# Fitting a nanobody to an MPN domain

A surface that mixes oily side chains, charged groups and exposed backbone poses an awkward chemical problem: a binder must cover the greasy parts without leaving buried polar atoms unpaired. Here that surface belongs to an MPN domain-containing protein from the Nitrospinae/Tectomicrobia group, and the binder is a 117-residue nanobody.

Target sequence: MELRLTREQIDVMSRHAEDAYPEECCGLILGPPAGPPSNEAARNGREEVRLFPVRNVQNEYHERDPETYTRTARRAYLIDPFEFERILGEAKESGEVLRGIFHSHPDEDAYFSQEDKDAAVPFGDIPSFPDAEHVVMSVRERRVRDFKVFRWSTEEKDFAGGELAVDGEI

Starting nanobody: QLQLVESGGGLVQAGGSMRLSCAASGSIENYPVGWHRQAPGKQRELVAAIAGSITNYDDSVKGRFTISRDNTKNTVYLQMNSLKVEDTAVYYCARDPGPGSYYEDYWGQGTQVTVSS

Predicted structure:
């Protein structure tokens, strides 16, 4: 099921990206599993998702092992694996799953780079989080300028790009 | 830090079956896990992977190997049936560390599978 965010959630995500500028921000989007819509869910409107802005720990990893982690947080992001585990563990208790991953591109367009794709598909043509959408923000002059969403296409064996769906806009 | 331990390897006759286990010291439920193998003088290759509800297999093992997991035991399995001499290799499991701009696997130490004719 397509990821949809409210205007308020977009504002939260944008503020996180702008506060991190000129470095990349990152975060998670959790919510109910994306299954076939039921008649009840369709009549009640949208799925409720939650944003988890998190710290980008890339600089710490770059300092520790610059031969492996060659870029700083200006050009890369990393979510702390232990924090990721904790957040997903708490989400499981609430019946929630990973629905999205967001990050920002300072002074670049909102595209899914080959580096982003390589990191997302480490096991050949099976992505690490096939049901999660990737939200990429372009940030210039400390302002979010654009959003793009990238979703794995099993048929194309590639990420398909699109616009971020905004809940509550008709 | 996550640790992965493979077990279940050994000697088996061609046509036989074997199940490998990959036990993790931490959660694997929301992480992709792959089984790789490296035959003598060859490069390491992915043979099976599981991510969420999706499984995938290299063509050379499709229909013979099955990847599965038991989240309550933090363990991923590789059921290998109709084994061939060509399946002889060290088998490794690996887990993705999570979202980021860089890919880094957590790897086990490997378990030897030898298929005799």
């Amino acid at each position: 099921m397509e990821l949809r965010l409210t205007r308020e959630q977009i504002d939260v995500m944008s503020r996180h990206a702008e506060d991190a500028y000129p470095e990349e921000c990152c975060g998670l989007i959790l919510g109910p599993p994306a299954g076939p819509p039921s008649n009840e869910a369709a009549r009640n409107g949208r799925e409720e998702v939650r944003l988890f802005p998190v710290r980008n720990v890339q600089n710490e990893y770059h300092e520790r092992d610059p031969e492996t982690y060659t870029r700083t947080a200006r050009r890369a992001y990393l979510i702390d694996p232990f924090e990721f585990e904790r957040i997903l563990g708490e989400a499981k208790e609430s019946g929630e799953v990973l629905r999205g991953i967001f990050h920002s591109h300072p002074d670049e367009d909102a595209y899914f780079s080959q580096e982003d794709k390589d990191a997302a598909v480490p096991f050949g043509d099976i992505p690490s989080f096939p049901d999660a959408e990737h939200v990429v923000m372009s940030v210039r002059e400390r302002r979010v300028r654009d959003f793009k969403v990238f979703r794995w296409s099993t048929e194309e064996k590639d990420f398909a790009g699109g616009e971020l769906a905004v809940d509550g806009e008709i | 830090q996550l640790q992965l331990v493979e077990s279940g390897g050994g000697l088996v006759q061609a046509g036989g079956s074997m199940r490998l286990s990959c036990a993790a010291s931490g959660s694997i439920e929301n992480y992709p896990v792959g089984w790789h193998r490296q035959a003598p003088g060859k490069q390491r290759e992915l043979v099976a992977a599981i991510a969420g509800s999706i499984t995938n297999y290299d063509d050379s093992v499709k229909g013979r190997f099955t990847i599965s997991r038991d989240n309550t035991k933090n363990t991923v399995y590789l059921q290998m049936n109709s084994l061939k001499v060509e399946d002889t290799a060290v088998y490794y499991c690996a887990r993705d560390p999570g979202p980021g701009s860089y890919y880094e696997d957590y790897w086990g130490q490997g378990t030897q599978v030898t298929v005799s004719s």

All structures and binding effects here are computed predictions, with no experimental measurements behind them. Each step compares a variant with the reference, the best design so far. Numbering is sequential along each chain, and residues belong to the nanobody unless labelled as the target's.

## The binding loops CDR1 and CDR3

Problem 1: Does Y31M with D96W damage the interface?

Solution: Yes, predicted binding suffers. In the reference, Y31 rests on target helix residues F84 and E85, while D96 touches target F123 and hydrogen-bonds to target S128. The variant cannot be placed reliably, and neither replacement can be blamed alone.

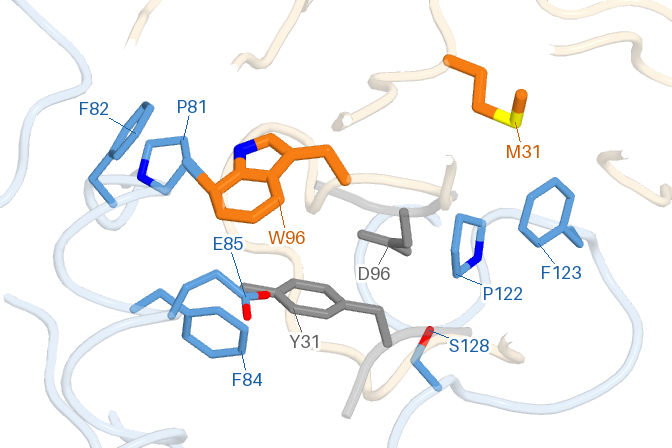
Y31M and D96W near target F84, E85, F123 and S128, with old side chains gray, new ones orange and target residues blue. The close-ups each come from a single predicted structure, whose polar contacts are dashed; some don't hold up in repeat predictions, and the text doesn't count them.

Problem 2: True or false: R95N changes binding very little.

Solution: False; predicted binding deteriorates. R95, in CDR3, forms a salt bridge with target E85. Short, neutral asparagine cannot reproduce it, which may explain the loss, though the variant's pose is uncertain.

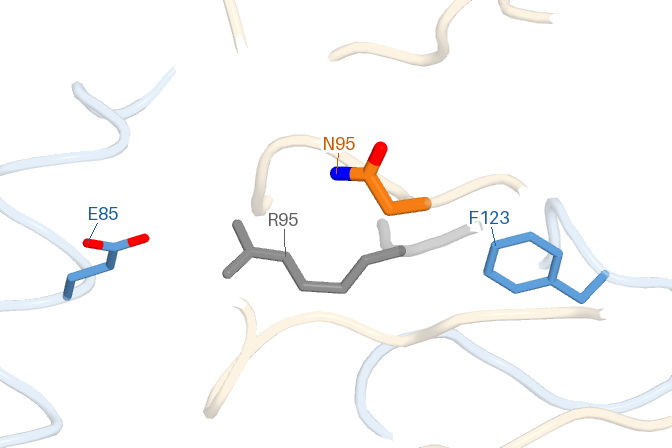
R95N with target E85 and F123.

Problem 3: Does the Y103L variant bind less well than the reference?

Solution: No, it is predicted to bind about as well, and the reference stays. This CDR3 side chain trades target P122 for target T68, while neighbouring Y102 gains contacts with target Y61, L78 and the I79 backbone. Packing lost elsewhere may offset those gains.

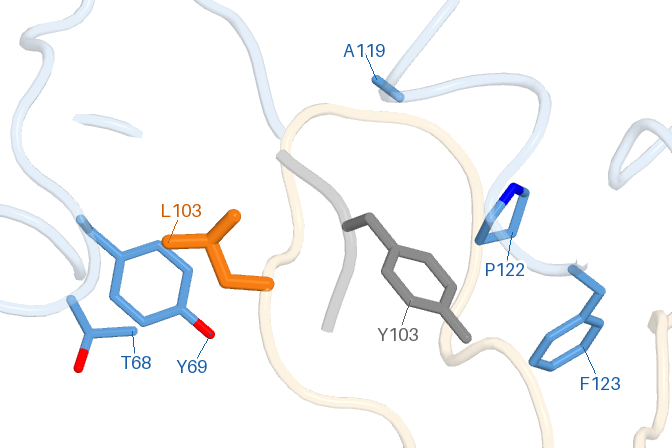
Y103L with target T68, Y69 and P122.

Problem 4: Does N30S with S101A favour binding or disfavour it?

Solution: Neither, the prediction suggests, so neither is kept. Position 30 loosens its contact with target L88. S101 lies against target A76 and hydrogen-bonds to the target Y77 backbone, whereas alanine only grazes that loop. The contacts do not explain why these losses cost so little.

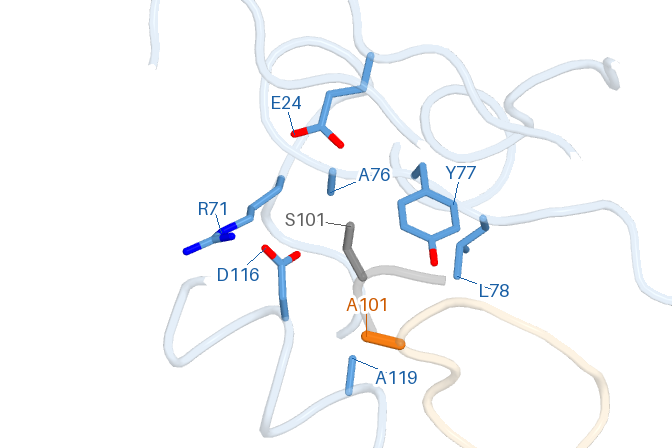
S101A with target A76, Y77 and L78.

Problem 5: Is the variant with E104F and D105Y worth synthesizing for tighter binding?

Solution: Probably not; computed binding looks unchanged, and the reference stands. At the end of CDR3, F104 swaps a hydrogen bond to target Y69 for packing. Y105 covers target P122 and F123 and bonds to the P122 backbone, where aspartate hardly reaches the loop. Contacts lost by P32 and A51 may cancel the benefit.

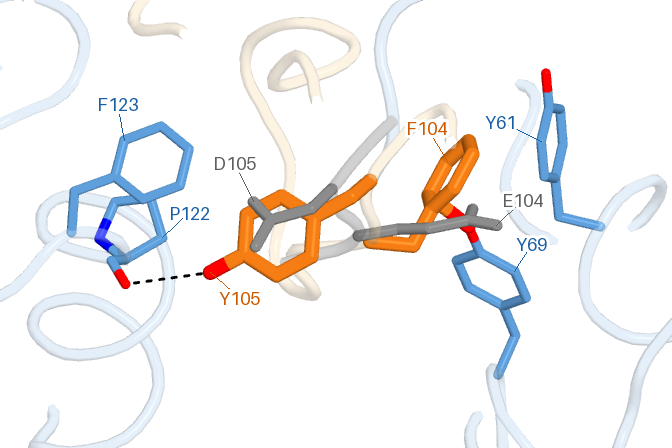
E104F and D105Y with target Y69, P122 and F123.

## CDR2 and the glycines of CDR3

Problem 6: What's the binding outcome of N30G with I54L?

Solution: A predicted improvement, and this becomes the reference. G30 gives up target L88, which Y31 picks up. In CDR2, L54 keeps isoleucine's contacts with target I126 and P130. Glycine's flexibility may help Y31 settle against the helix, but this step does not separate the two replacements.

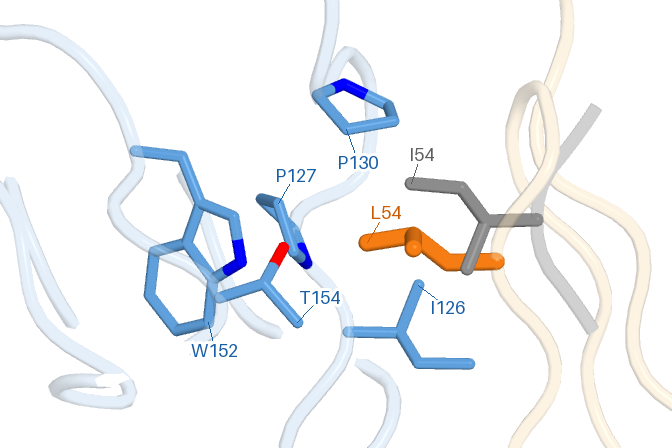
I54L with target I126, P127 and P130.

Problem 7: Does Y31L with G98I damage the interface?

Solution: Yes, predicted binding suffers badly, and no dependable pose emerges. The reference has Y31 spread over target F84, E85 and L88, with G98 just brushing target F84 and F129. Losing the ring, crowding the glycine site, or both could be responsible.

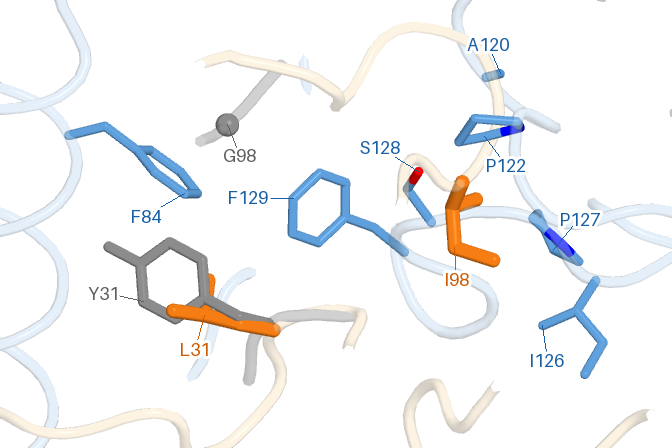
Y31L and G98I laid onto the earlier design's pose, with target F84, S128 and F129.

Problem 8: True or false: R95V with G100L changes binding very little.

Solution: False; computed binding deteriorates sharply, leaving the pose unresolved. In this reference R95 only skims target E85, so a lost salt bridge is a poor explanation. G100 sits near target Y77, L78 and A119, where leucine might distort CDR3, though its effect is not isolated.

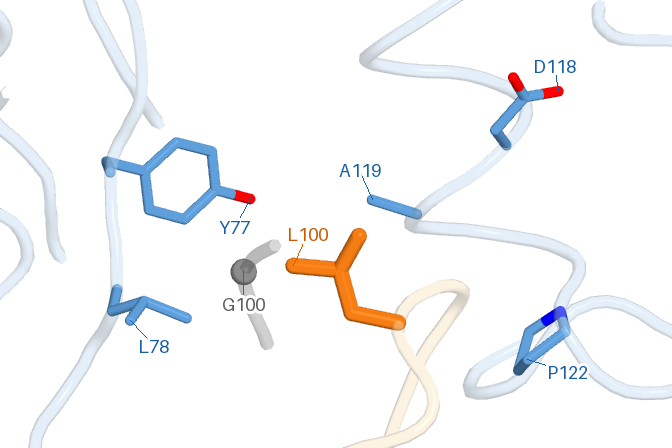
G100L laid onto the earlier design's pose, with target Y77, L78 and A119.

Problem 9: Does the G98M variant bind less well than the reference?

Solution: Yes, far less well in the prediction. Glycine makes only glancing contact with target F84 and F129, yet replacing it alone leaves no trustworthy pose. The loop probably needs its small size or its unusual backbone freedom.

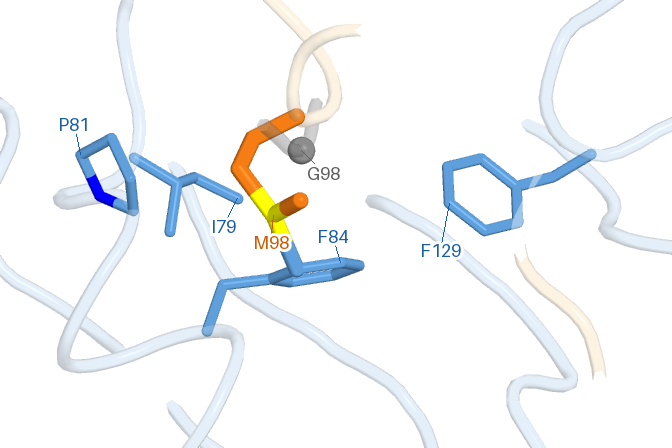
G98M with target I79, P81, F84 and F129.

Problem 10: Does G52K favour binding or disfavour it?

Solution: It disfavours predicted binding, so glycine stays. This CDR2 position goes from scarcely meeting target P130 and D131 to packing against the first and forming a salt bridge with the second. Those contacts do not explain the loss; a cost in backbone strain or in stripping water from the charges is possible.

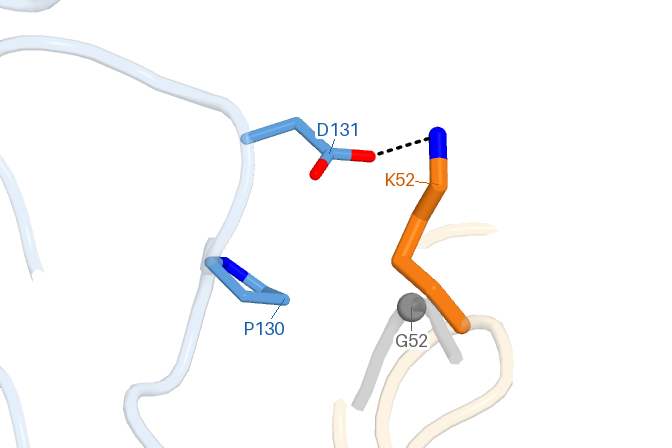
G52K with target P130 and D131.

## Around the target's F123 loop and E85 helix

Problem 11: Is the P32A variant worth synthesizing for tighter binding?

Solution: Yes, likely so: the predicted gain is large, and it becomes the reference. In CDR1, alanine keeps proline's contacts with target F123 and S128 but releases target F129. Meanwhile A94 reaches target F123, and the S27 backbone bonds to target E85. Removing the rigid ring plausibly lets the nanobody seat better.

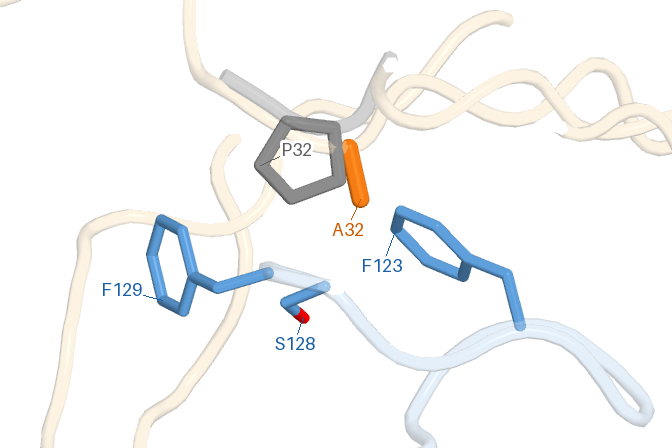
P32A with target F123, S128 and F129.

Problem 12: What's the binding outcome of Y31E with L54F?

Solution: A predicted reduction. E31 leaves tyrosine's partners, target F84, E85 and L88, to touch target F129 and form a salt bridge with target K92, while E29 loses its own bridge to that lysine. F54 moves from target I126 and P130 to target T154. Either loss of hydrophobic packing could matter.

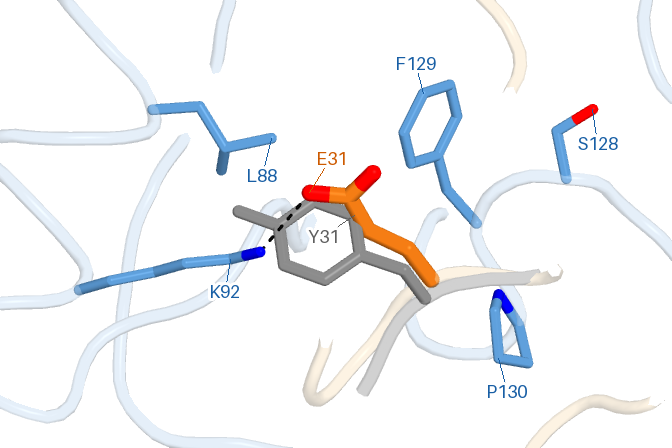
Y31E with target L88, K92 and F129, the old binder laid onto the new pose.

Problem 13: Does A32V with Y103I damage the interface?

Solution: Yes, modelled binding suffers greatly. Valine touches target F123 and S128 as alanine does, but A94 loses target F123. Y103, which in this reference meets target L78, P81 and the I79 backbone, gives way to an isoleucine on target T68 and Y69. Extra bulk at 32 or rearrangement of CDR3 may be at fault.

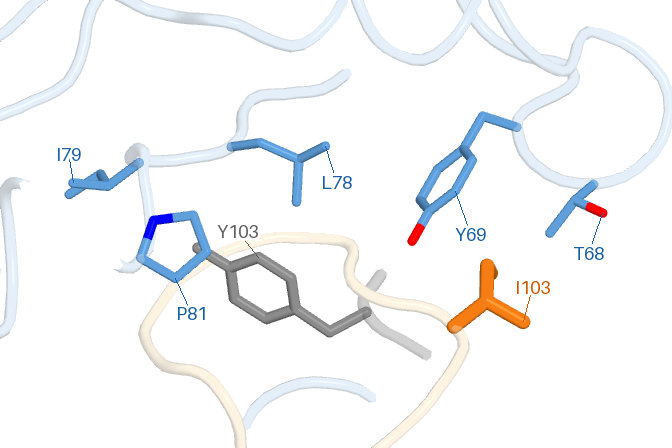
Y103I with target T68, Y69, L78, I79 and P81.

Problem 14: True or false: with A32 now in place, G98M changes binding very little.

Solution: False; predicted binding again falls steeply. Methionine presses against target L78, P81 and F84, where glycine makes little contact, but P99 loses its backbone hydrogen bond to target I79. The added side chain appears to displace the loop.

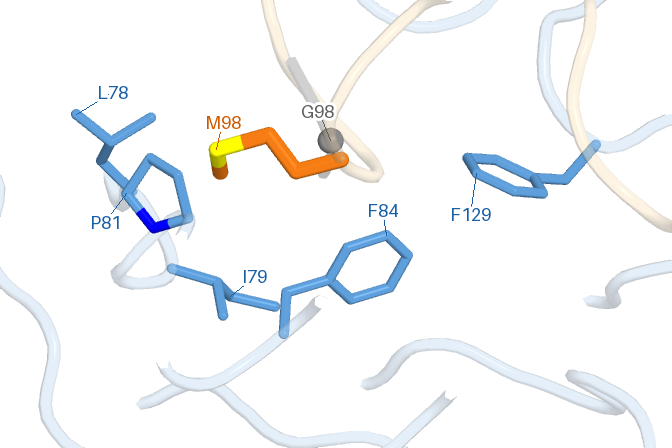
G98M with target L78, I79, P81 and F84.

Problem 15: Does the variant with G26S and D105F bind less well than the reference?

Solution: No, it is predicted to bind better, and both replacements are kept. S26 hydrogen-bonds to target E85, which glycine hardly contacts, as the S27 backbone lets go. F105 extends aspartate's contact with target F123 to target P122. A ring seems suited to that patch, but Y105 brings no net gain in step 5, and neither replacement here is tested alone.

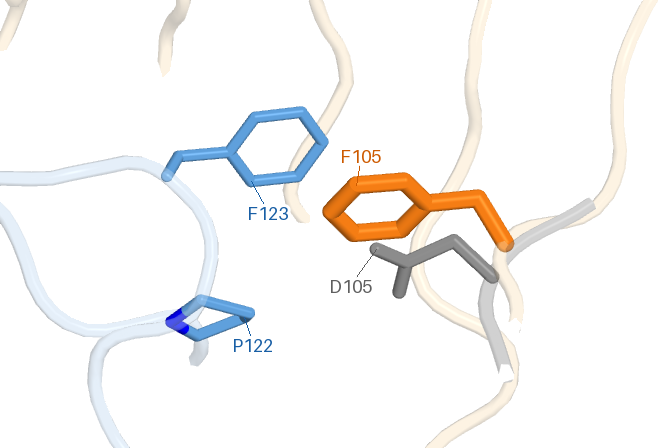
D105F with target P122 and F123.

## The whole interface

The best design carries G26S, N30G, P32A, I54L and D105F. It is predicted to bind far better than the start, with a confidently modelled interface.

Final nanobody: QLQLVESGGGLVQAGGSMRLSCAASSSIEGYAVGWHRQAPGKQRELVAAIAGSLTNYDDSVKGRFTISRDNTKNTVYLQMNSLKVEDTAVYYCARDPGPGSYYEFYWGQGTQVTVSS

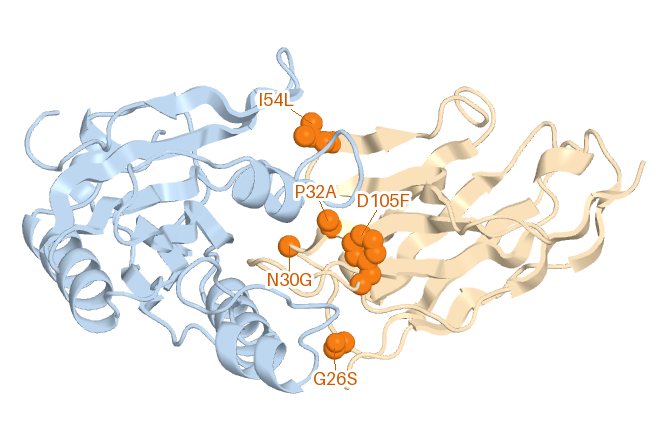
The final complex, with the target pale blue, the binder pale orange and side chains that differ from the start as orange spheres.

The predictions favour largely nonpolar cover for the target loop from P122 to P130. A32, A49, A51, L54, A94 and F105 supply it with framework H36 and L46, while N56 and D96 add hydrogen bonds. Alanine at 32 is the clearest single gain. Along the target helix, the favoured arrangement is aromatic Y31 on target F84 and L88, a hydrogen-bond donor at 26 for target E85, and acidic E29 opposite target K92.

In CDR3, the favoured design sets P99 among target I79, F84, I101 and F129, pairs backbone with target Y77 and I79, and packs Y102 and Y103 alongside. The predictions argue against bulk at 98, lysine at 52 and asparagine at 95. Paired replacements also suggest caution with Y31, D96 and G100. On this surface, a glycine that makes little contact may still be worth keeping for the shape it allows its loop.